A tyrosine sits on a loop of our target, offering a ring to lean against and a hydroxyl for hydrogen bonding. The target is a putative YgiT-family zinc finger/helix-turn-helix protein from Streptococcus hyointestinalis, possibly just one domain of it. Every structure and binding outcome here is computed, not measured.

Here is the target: METIIKEVPYSLLVGEDDEPVEVISPLRFNKETGEEVYDSDLYEVLNKKIRAEYCRRHHLILPEEIIAFRKQTGLSRKQLADILSTSDFHLELLEGGHFPKQEENVILKAIIKHPELIETYLSETKVSPEEKKAANY

And our starting minibinder, 77 residues long: SEEIRKLLKKVSKKSGIPVLNFYDKFLKSDKEDKIKIYNDLKEKMLKRLKSAPKEEYEEMLKYMEEVMEIFQEEIEQ

The two are predicted to dock like this:
């Protein structure tokens, strides 16, 4: 059986309020019948596009932006989770595409734009214990 | 039903997996694709469960079992 990939408009309901979000995304179709055939990789692409469009509408931080910030600063998930007053697991969910709470979104956007806001934390977590002991007195 | 959608929204929120979107696609699919969607979702949920902290593990397992039962009942037609 032969299939073809076509770019089509597709709509999903997103969030607590079932907001309809439409994107154009590639889907797989049976050439003979024209019916859609499930393709796991294409469906993941669709879901990512839907989430990204929702984030754009609601001014929410994207998972990629969180990941890039953590790698750029050298923070562990634990350290960034501490800054957000949340757990490692919750941060892992955010990096995986879970939508942030309003307070998390505000903090993340602020520190990504102005990393100096956490500069003391970054400095203290990157100094050796021996150096910190020497400075105490 | 509305109860099912409410459960799937809650699990989607707790797991970070778009379970409701999988369900909506599942309902529109033929039996062969329903099975593929079921197995794909099961794998994603098991992977997420393995990373769950101990204090959340049992709650997530319970939700996962409820979700998979809903999907499985629709396949067995």
């Amino acid at each position: 059986m032969e299939t073809i990939i076509k770019e089509v408009p597709y709509s999903l309901l997103v969030g607590e309020d079932d907001e309809p979000v439409e994107v154009i995304s590639p889907l797989r179709f049976n050439k003979e019948t024209g019916e859609e055939v499930y393709d796991s990789d294409l469906y993941e692409v669709l879901n990512k596009k839907i989430r990204a469009e929702y984030c754009r509408r609601h001014h929410l931080i994207l998972p990629e932006e969180i990941i890039a910030f953590r790698k750029q600063t050298g923070l562990s998930r634990k350290q960034l989770a501490d800054i957000l007053s949340t757990s490692d697991f919750h941060l892992e969910l955010l990096e995986g595409g879970h939508f942030p709470k309003q307070e998390e979104n505000v903090i993340l956007k602020a520190i990504i734009k102005h990393p100096e806001l956490i500069e003391t934390y970054l400095s203290e977590t990157k100094v050796s214990p021996e150096e910190k002991k020497a400075a105490n007195y | 039903s509305e109860e099912i959608r409410k459960l799937l929204k809650k699990v989607s929120k707790k797991s970070g997996i778009p379970v409701l979107n999988f369900y909506d696609k599942f309902l529109k699919s033929d039996k062969e694709d329903k099975i593929k969607i079921y197995n794909d979702l099961k794998e994603k949920m098991l992977k997420r469960l393995k990373s769950a902290p101990k204090e959340e593990y049992e709650e997530m397992l319970k939700y996962m079992e409820e979700v998979m039962e809903i999907f499985q009942e629709e396949i067995e037609q």

That tyrosine is Y38, and the binder's second and third helices gather around it. The first helix reaches the target's acidic E16 and D18, while the stretch from the third helix into the fourth surrounds its F89. Mutations are always in the binder, and each mutant is built on and compared with the incumbent, the best design so far.

## Mutant 1: K9H

There is reason to expect that K9H makes binding much weaker. In the first helix, K9 forms a salt bridge with the target's D18. Histidine is shorter and mostly uncharged, so it probably cannot maintain that pairing, and the mutant cannot be placed reliably on the target.

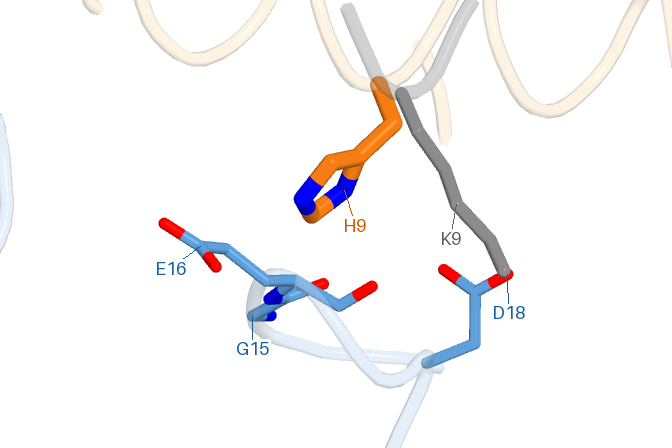
K9H near the target's G15, E16 and D18, with the old side chain gray, the new one orange and target residues blue. These views use one predicted model apiece and draw its polar contacts as dashes; the discussion ignores those that don't recur across predictions.

## Mutant 2: R48M

The predicted outcome of R48M is a more stable complex. In the third helix, arginine lies against the target's F89 and L93. Methionine keeps only F89, while the binder's D40 settles against the target's Y38. An uncharged chain may suit this greasy patch, though that is only an inference. This becomes the incumbent.

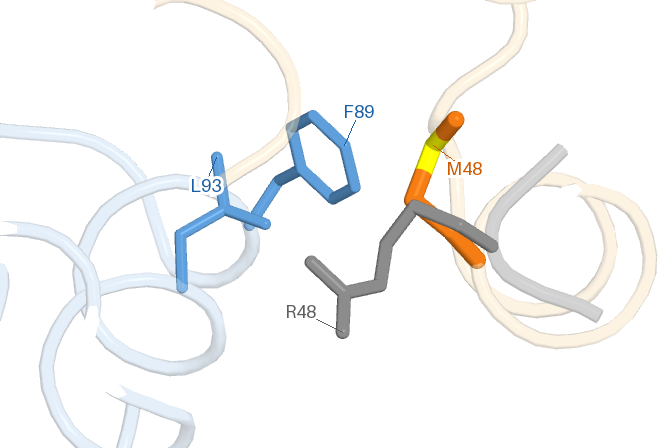
R48M beside the target's F89 and L93.

## Mutant 3: K14Q

Modeling suggests that with K14Q the binder gains affinity. Both side chains at this first-helix position merely graze the target's L93 and H98, and D40's new packing disappears, so the contacts do not explain the gain. We carry K14Q forward alongside R48M.

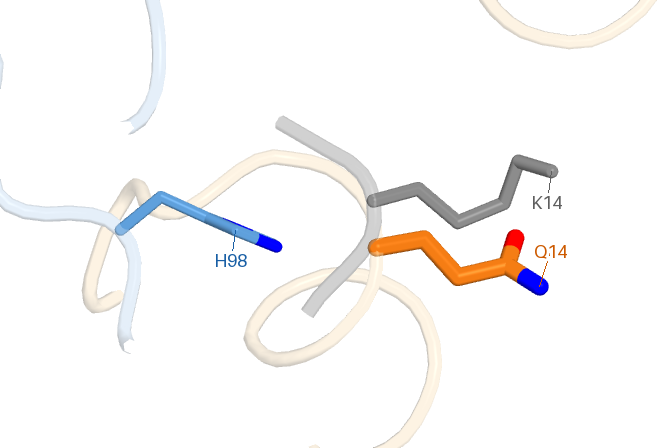
K14Q near the target's H98.

## Mutant 4: N21L

For N21L, the computed verdict is destabilizing. In the second helix, N21 touches the target's L12 and hydrogen-bonds to its N47 and, through backbone, Y43. Leucine touches all three but makes neither bond, a trade that apparently does not pay in this setting.

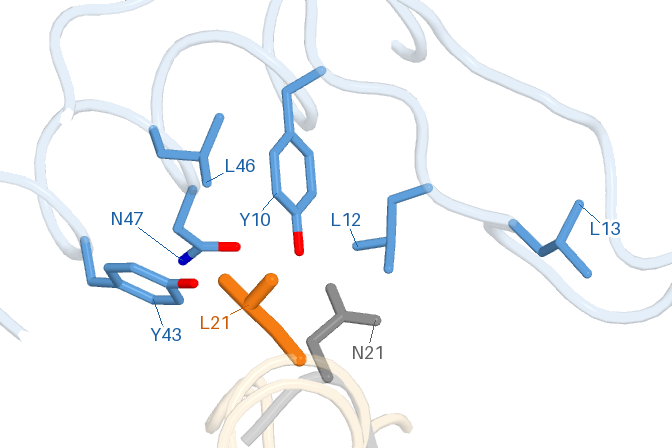
N21L among the target's Y10, L12, L13, Y43, L46 and N47.

## Mutant 5: P18N

We have reason to expect much weaker binding from P18N. Proline, in the loop after the first helix, rests on the target's N47. Asparagine only brushes the target's L13, and the binder's N21 loses its bond to N47, so this loop seems to influence how its neighbor sits.

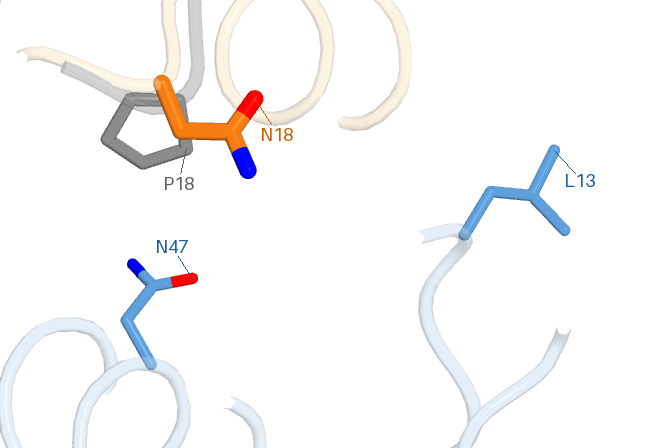
P18N with the target's L13 and N47.

## Mutant 6: M48R

The modeled outcome of M48R is an essentially unchanged complex. Arginine regains the target's L93, while the binder's K13 loses its salt bridge to the target's E16, and its E56 leaves F89. With Q14 present, methionine's earlier advantage is no longer apparent. The incumbent keeps M48.

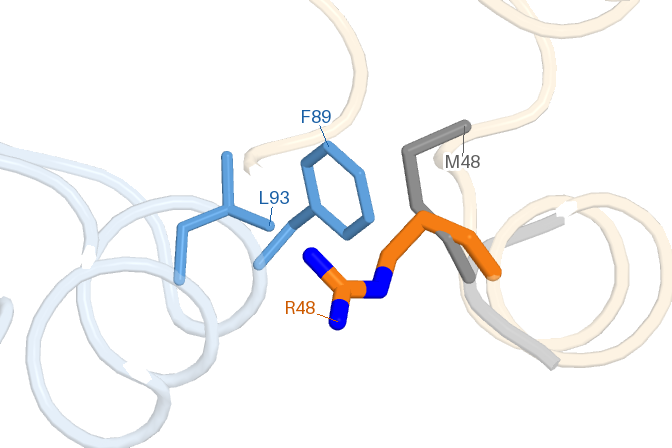
M48R beside the target's F89 and L93.

## Mutant 7: M60G

Modeling suggests that with M60G the binder roughly retains its affinity. Methionine in the fourth helix touches the target's F89, glycine makes no lasting contact, and the binder's N21 loses its bond to N47. Perhaps other residues cover F89 well enough. The incumbent stays.

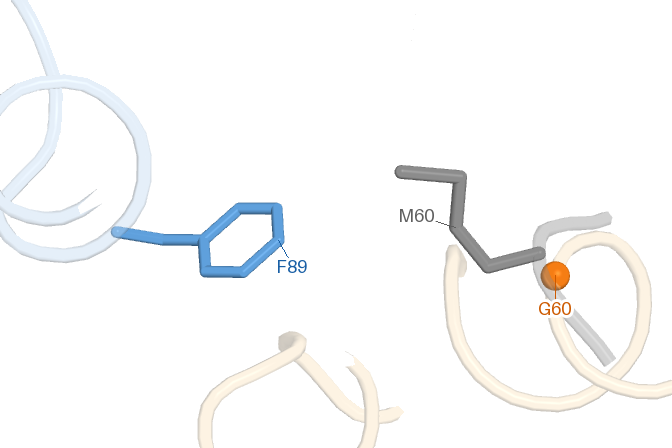
M60G near the target's F89.

## Mutant 8: K13Y+F22W+K25H

The predicted verdict on K13Y+F22W+K25H is strongly destabilizing. Tyrosine keeps a backbone hydrogen bond to the target's H98 but gives up the salt bridge to E16. Tryptophan, like phenylalanine, meets the target's Y43. Histidine still touches Y38 and Y43, but replaces a salt bridge to the target's E36 with a hydrogen bond. The binder's N21 and D40 also lose bonds to N47 and S40. Lost charge pairing is a plausible cause, but we cannot single out a mutation.

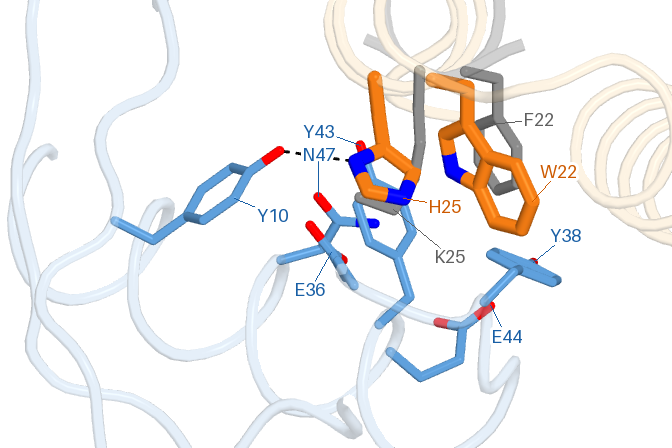
K25H and F22W with the target's Y10, E36, Y38, Y43, E44 and N47.

## Mutant 9: F22R+M48T+A52L

There is reason to expect that F22R+M48T+A52L weakens binding greatly. The original side chains make nonpolar contacts, F22 with the target's Y43, and M48 and the loop residue A52 with its F89. The mutant has no dependable modeled position, so the blame could lie with added charge, altered size or both.

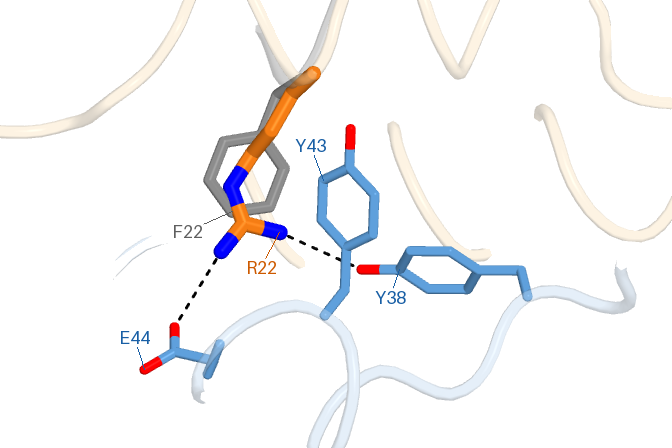
F22R near the target's Y38, Y43 and E44.

## Mutant 10: D40Q

The computed outcome of D40Q is a far less stable complex. From the third helix, aspartate hydrogen-bonds to the target's Y38 and S40. Glutamine is longer and neutral, and no convincing arrangement emerges with it. A short carboxylate probably fits these hydroxyls better.

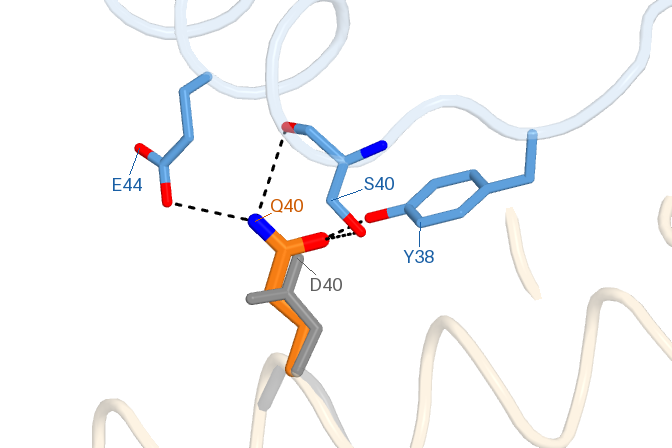
D40Q with the target's Y38, S40 and E44.

## Mutant 11: P53R

Modeling suggests that with P53R the binder loses much of its affinity. Proline, in the loop before the fourth helix, sits against the target's F89, whereas arginine only skims F89 and S87. The compact ring may both fit the aromatic surface and hold the loop in shape.

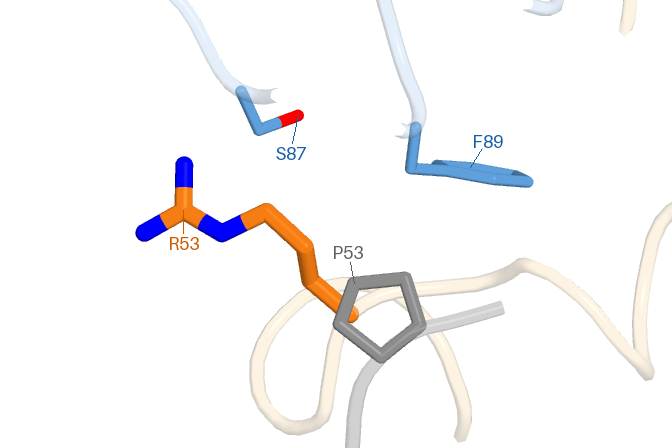
P53R near the target's S87 and F89.

## Mutant 12: I37M

For I37M, the predicted verdict is strongly destabilizing. Both residues contact the target's Y38 from the third helix, but the surroundings shift. The binder's N21 trades its bonds to Y43 and N47 for one to the target's L13 backbone, and D40 lets go of S40. New contacts, from the binder's G16 to the target's R51 and from F22 to Y38, apparently do not compensate. Branched isoleucine may seat the helix more precisely.

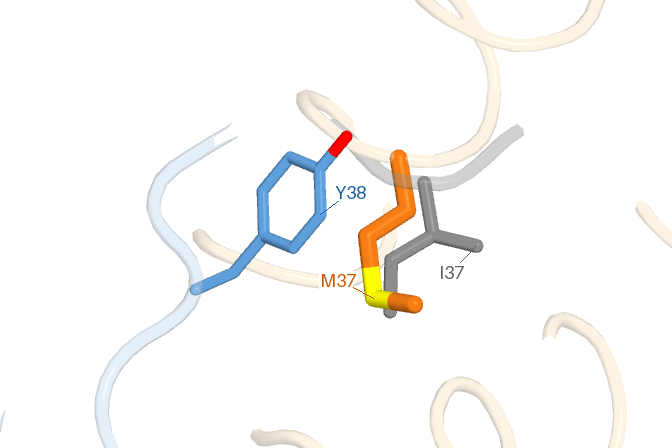
I37M against the target's Y38.

## Mutant 13: K9Q+F22N+D33E

We can expect much weaker binding from K9Q+F22N+D33E. It removes the charge facing the target's D18, removes the ring against its Y43, and lengthens the aspartate that hydrogen-bonds to its Y38 backbone. The binder's placement becomes uncertain, and any of these could be responsible.

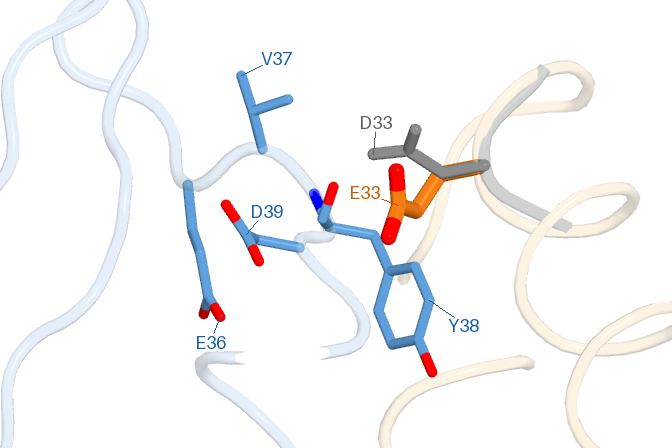
D33E, laid onto the earlier design's pose, with the target's E36, V37, Y38 and D39.

## Mutant 14: P18N+N21L+M48R

The predicted outcome of P18N+N21L+M48R is a far more stable complex. The binder's N18 now hydrogen-bonds to the target's N47 and, through backbone, Y43, the very bonds N21 used to make. L21 nestles among the target's Y10, L12, Y43, L46, N47 and I50, and R48 again covers F89 and L93. The binder's R5 and D24 also gain hydrogen bonds to the target's L13 backbone and Y10, although D40 loses S40 and E56 leaves F89.

Taken singly, two of these mutations hurt in the predictions and one is neutral. Together, asparagine seems to take over the polar job, freeing leucine to fill a hydrophobic hollow, though we never see that pair without R48. This is the new incumbent.

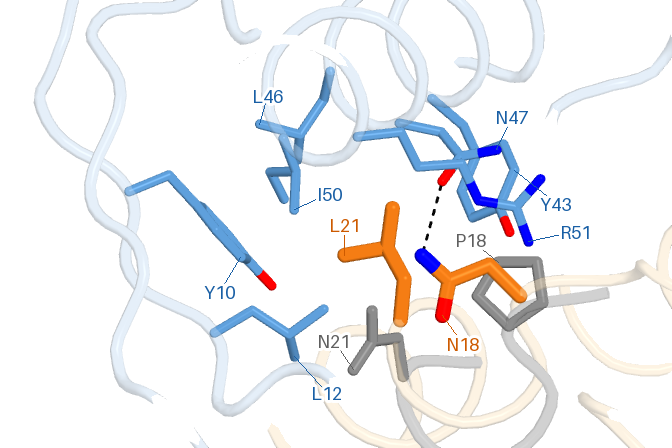
N21L and P18N among the target's Y10, L12, Y43, L46, N47, I50 and R51.

## Mutant 15: S15K

Modeling suggests that S15K costs the binder a great deal of affinity. Serine in the first helix just grazes the target's L93, and lysine adds only a slight touch of H98. D40 regains S40, but the binder's N18 loses its bond to Y43 and its packing against N47, and R5 releases the target's L13 backbone. The long, charged chain may disturb the adjoining loop.

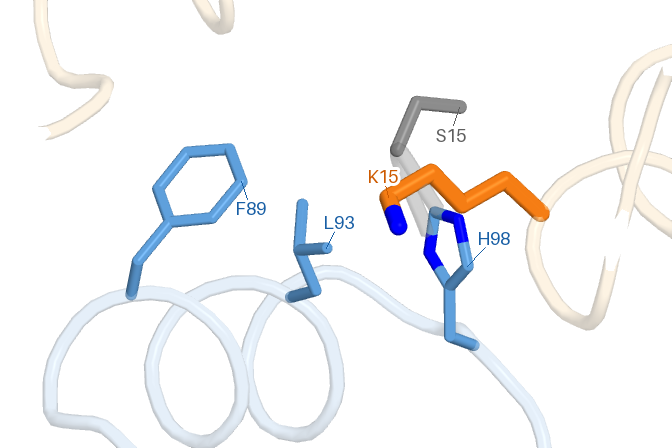
S15K, with the old binder laid onto the new pose, near the target's F89, L93 and H98.

## Mutant 16: S15T+D24H+Y63D

The computed verdict on S15T+D24H+Y63D is about neutral. Threonine skims the target's L93 as serine does. Histidine, in the second helix, keeps the hydrogen bond to the target's Y10 and the contact with L12, and also leans on Y10. Position 63, in the fourth helix, makes no steady contact either way. Apart from R5 losing its bond to the target's L13, little moves, and the incumbent stays.

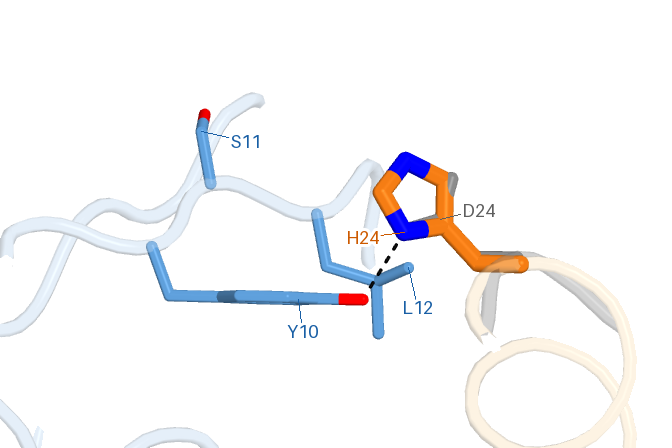
D24H beside the target's Y10, S11 and L12.

## What the target asks for

The best design is mutant 14, predicted to bind far better than the start. With position 48 back to arginine, its net change is K14Q+P18N+N21L.

Its sequence is: SEEIRKLLKKVSKQSGINVLLFYDKFLKSDKEDKIKIYNDLKEKMLKRLKSAPKEEYEEMLKYMEEVMEIFQEEIEQ

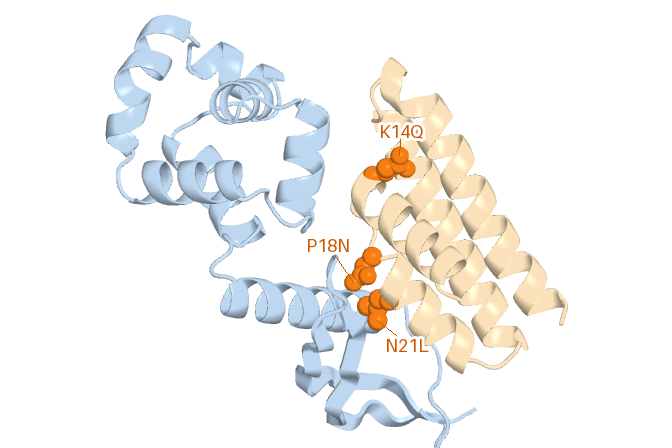
The whole final complex, with the target pale blue, the binder pale orange and side chains that differ from the start as orange spheres.

The predictions favor a leucine at binder position 21, in the hollow around the target's L12, Y43 and I50, together with an asparagine at 18 to satisfy N47. Around the target's Y38, they favor branched I37 and short, acidic D40. They favor lysine at 9 facing the target's D18 and, less certainly, lysine at 25 facing its E36, phenylalanine at 22 against its Y43 and aspartate at 33 by the Y38 backbone.

At the target's F89, they favor proline at binder position 53, accept arginine or methionine at 48, and ask little of 60. Glutamine is preferred to lysine at 14, for unclear reasons, and a small side chain suits 15. They argue against lysine at 15, removing the charge at 9 or 40, swapping I37 for methionine or P53 for arginine, and making either P18N or N21L alone.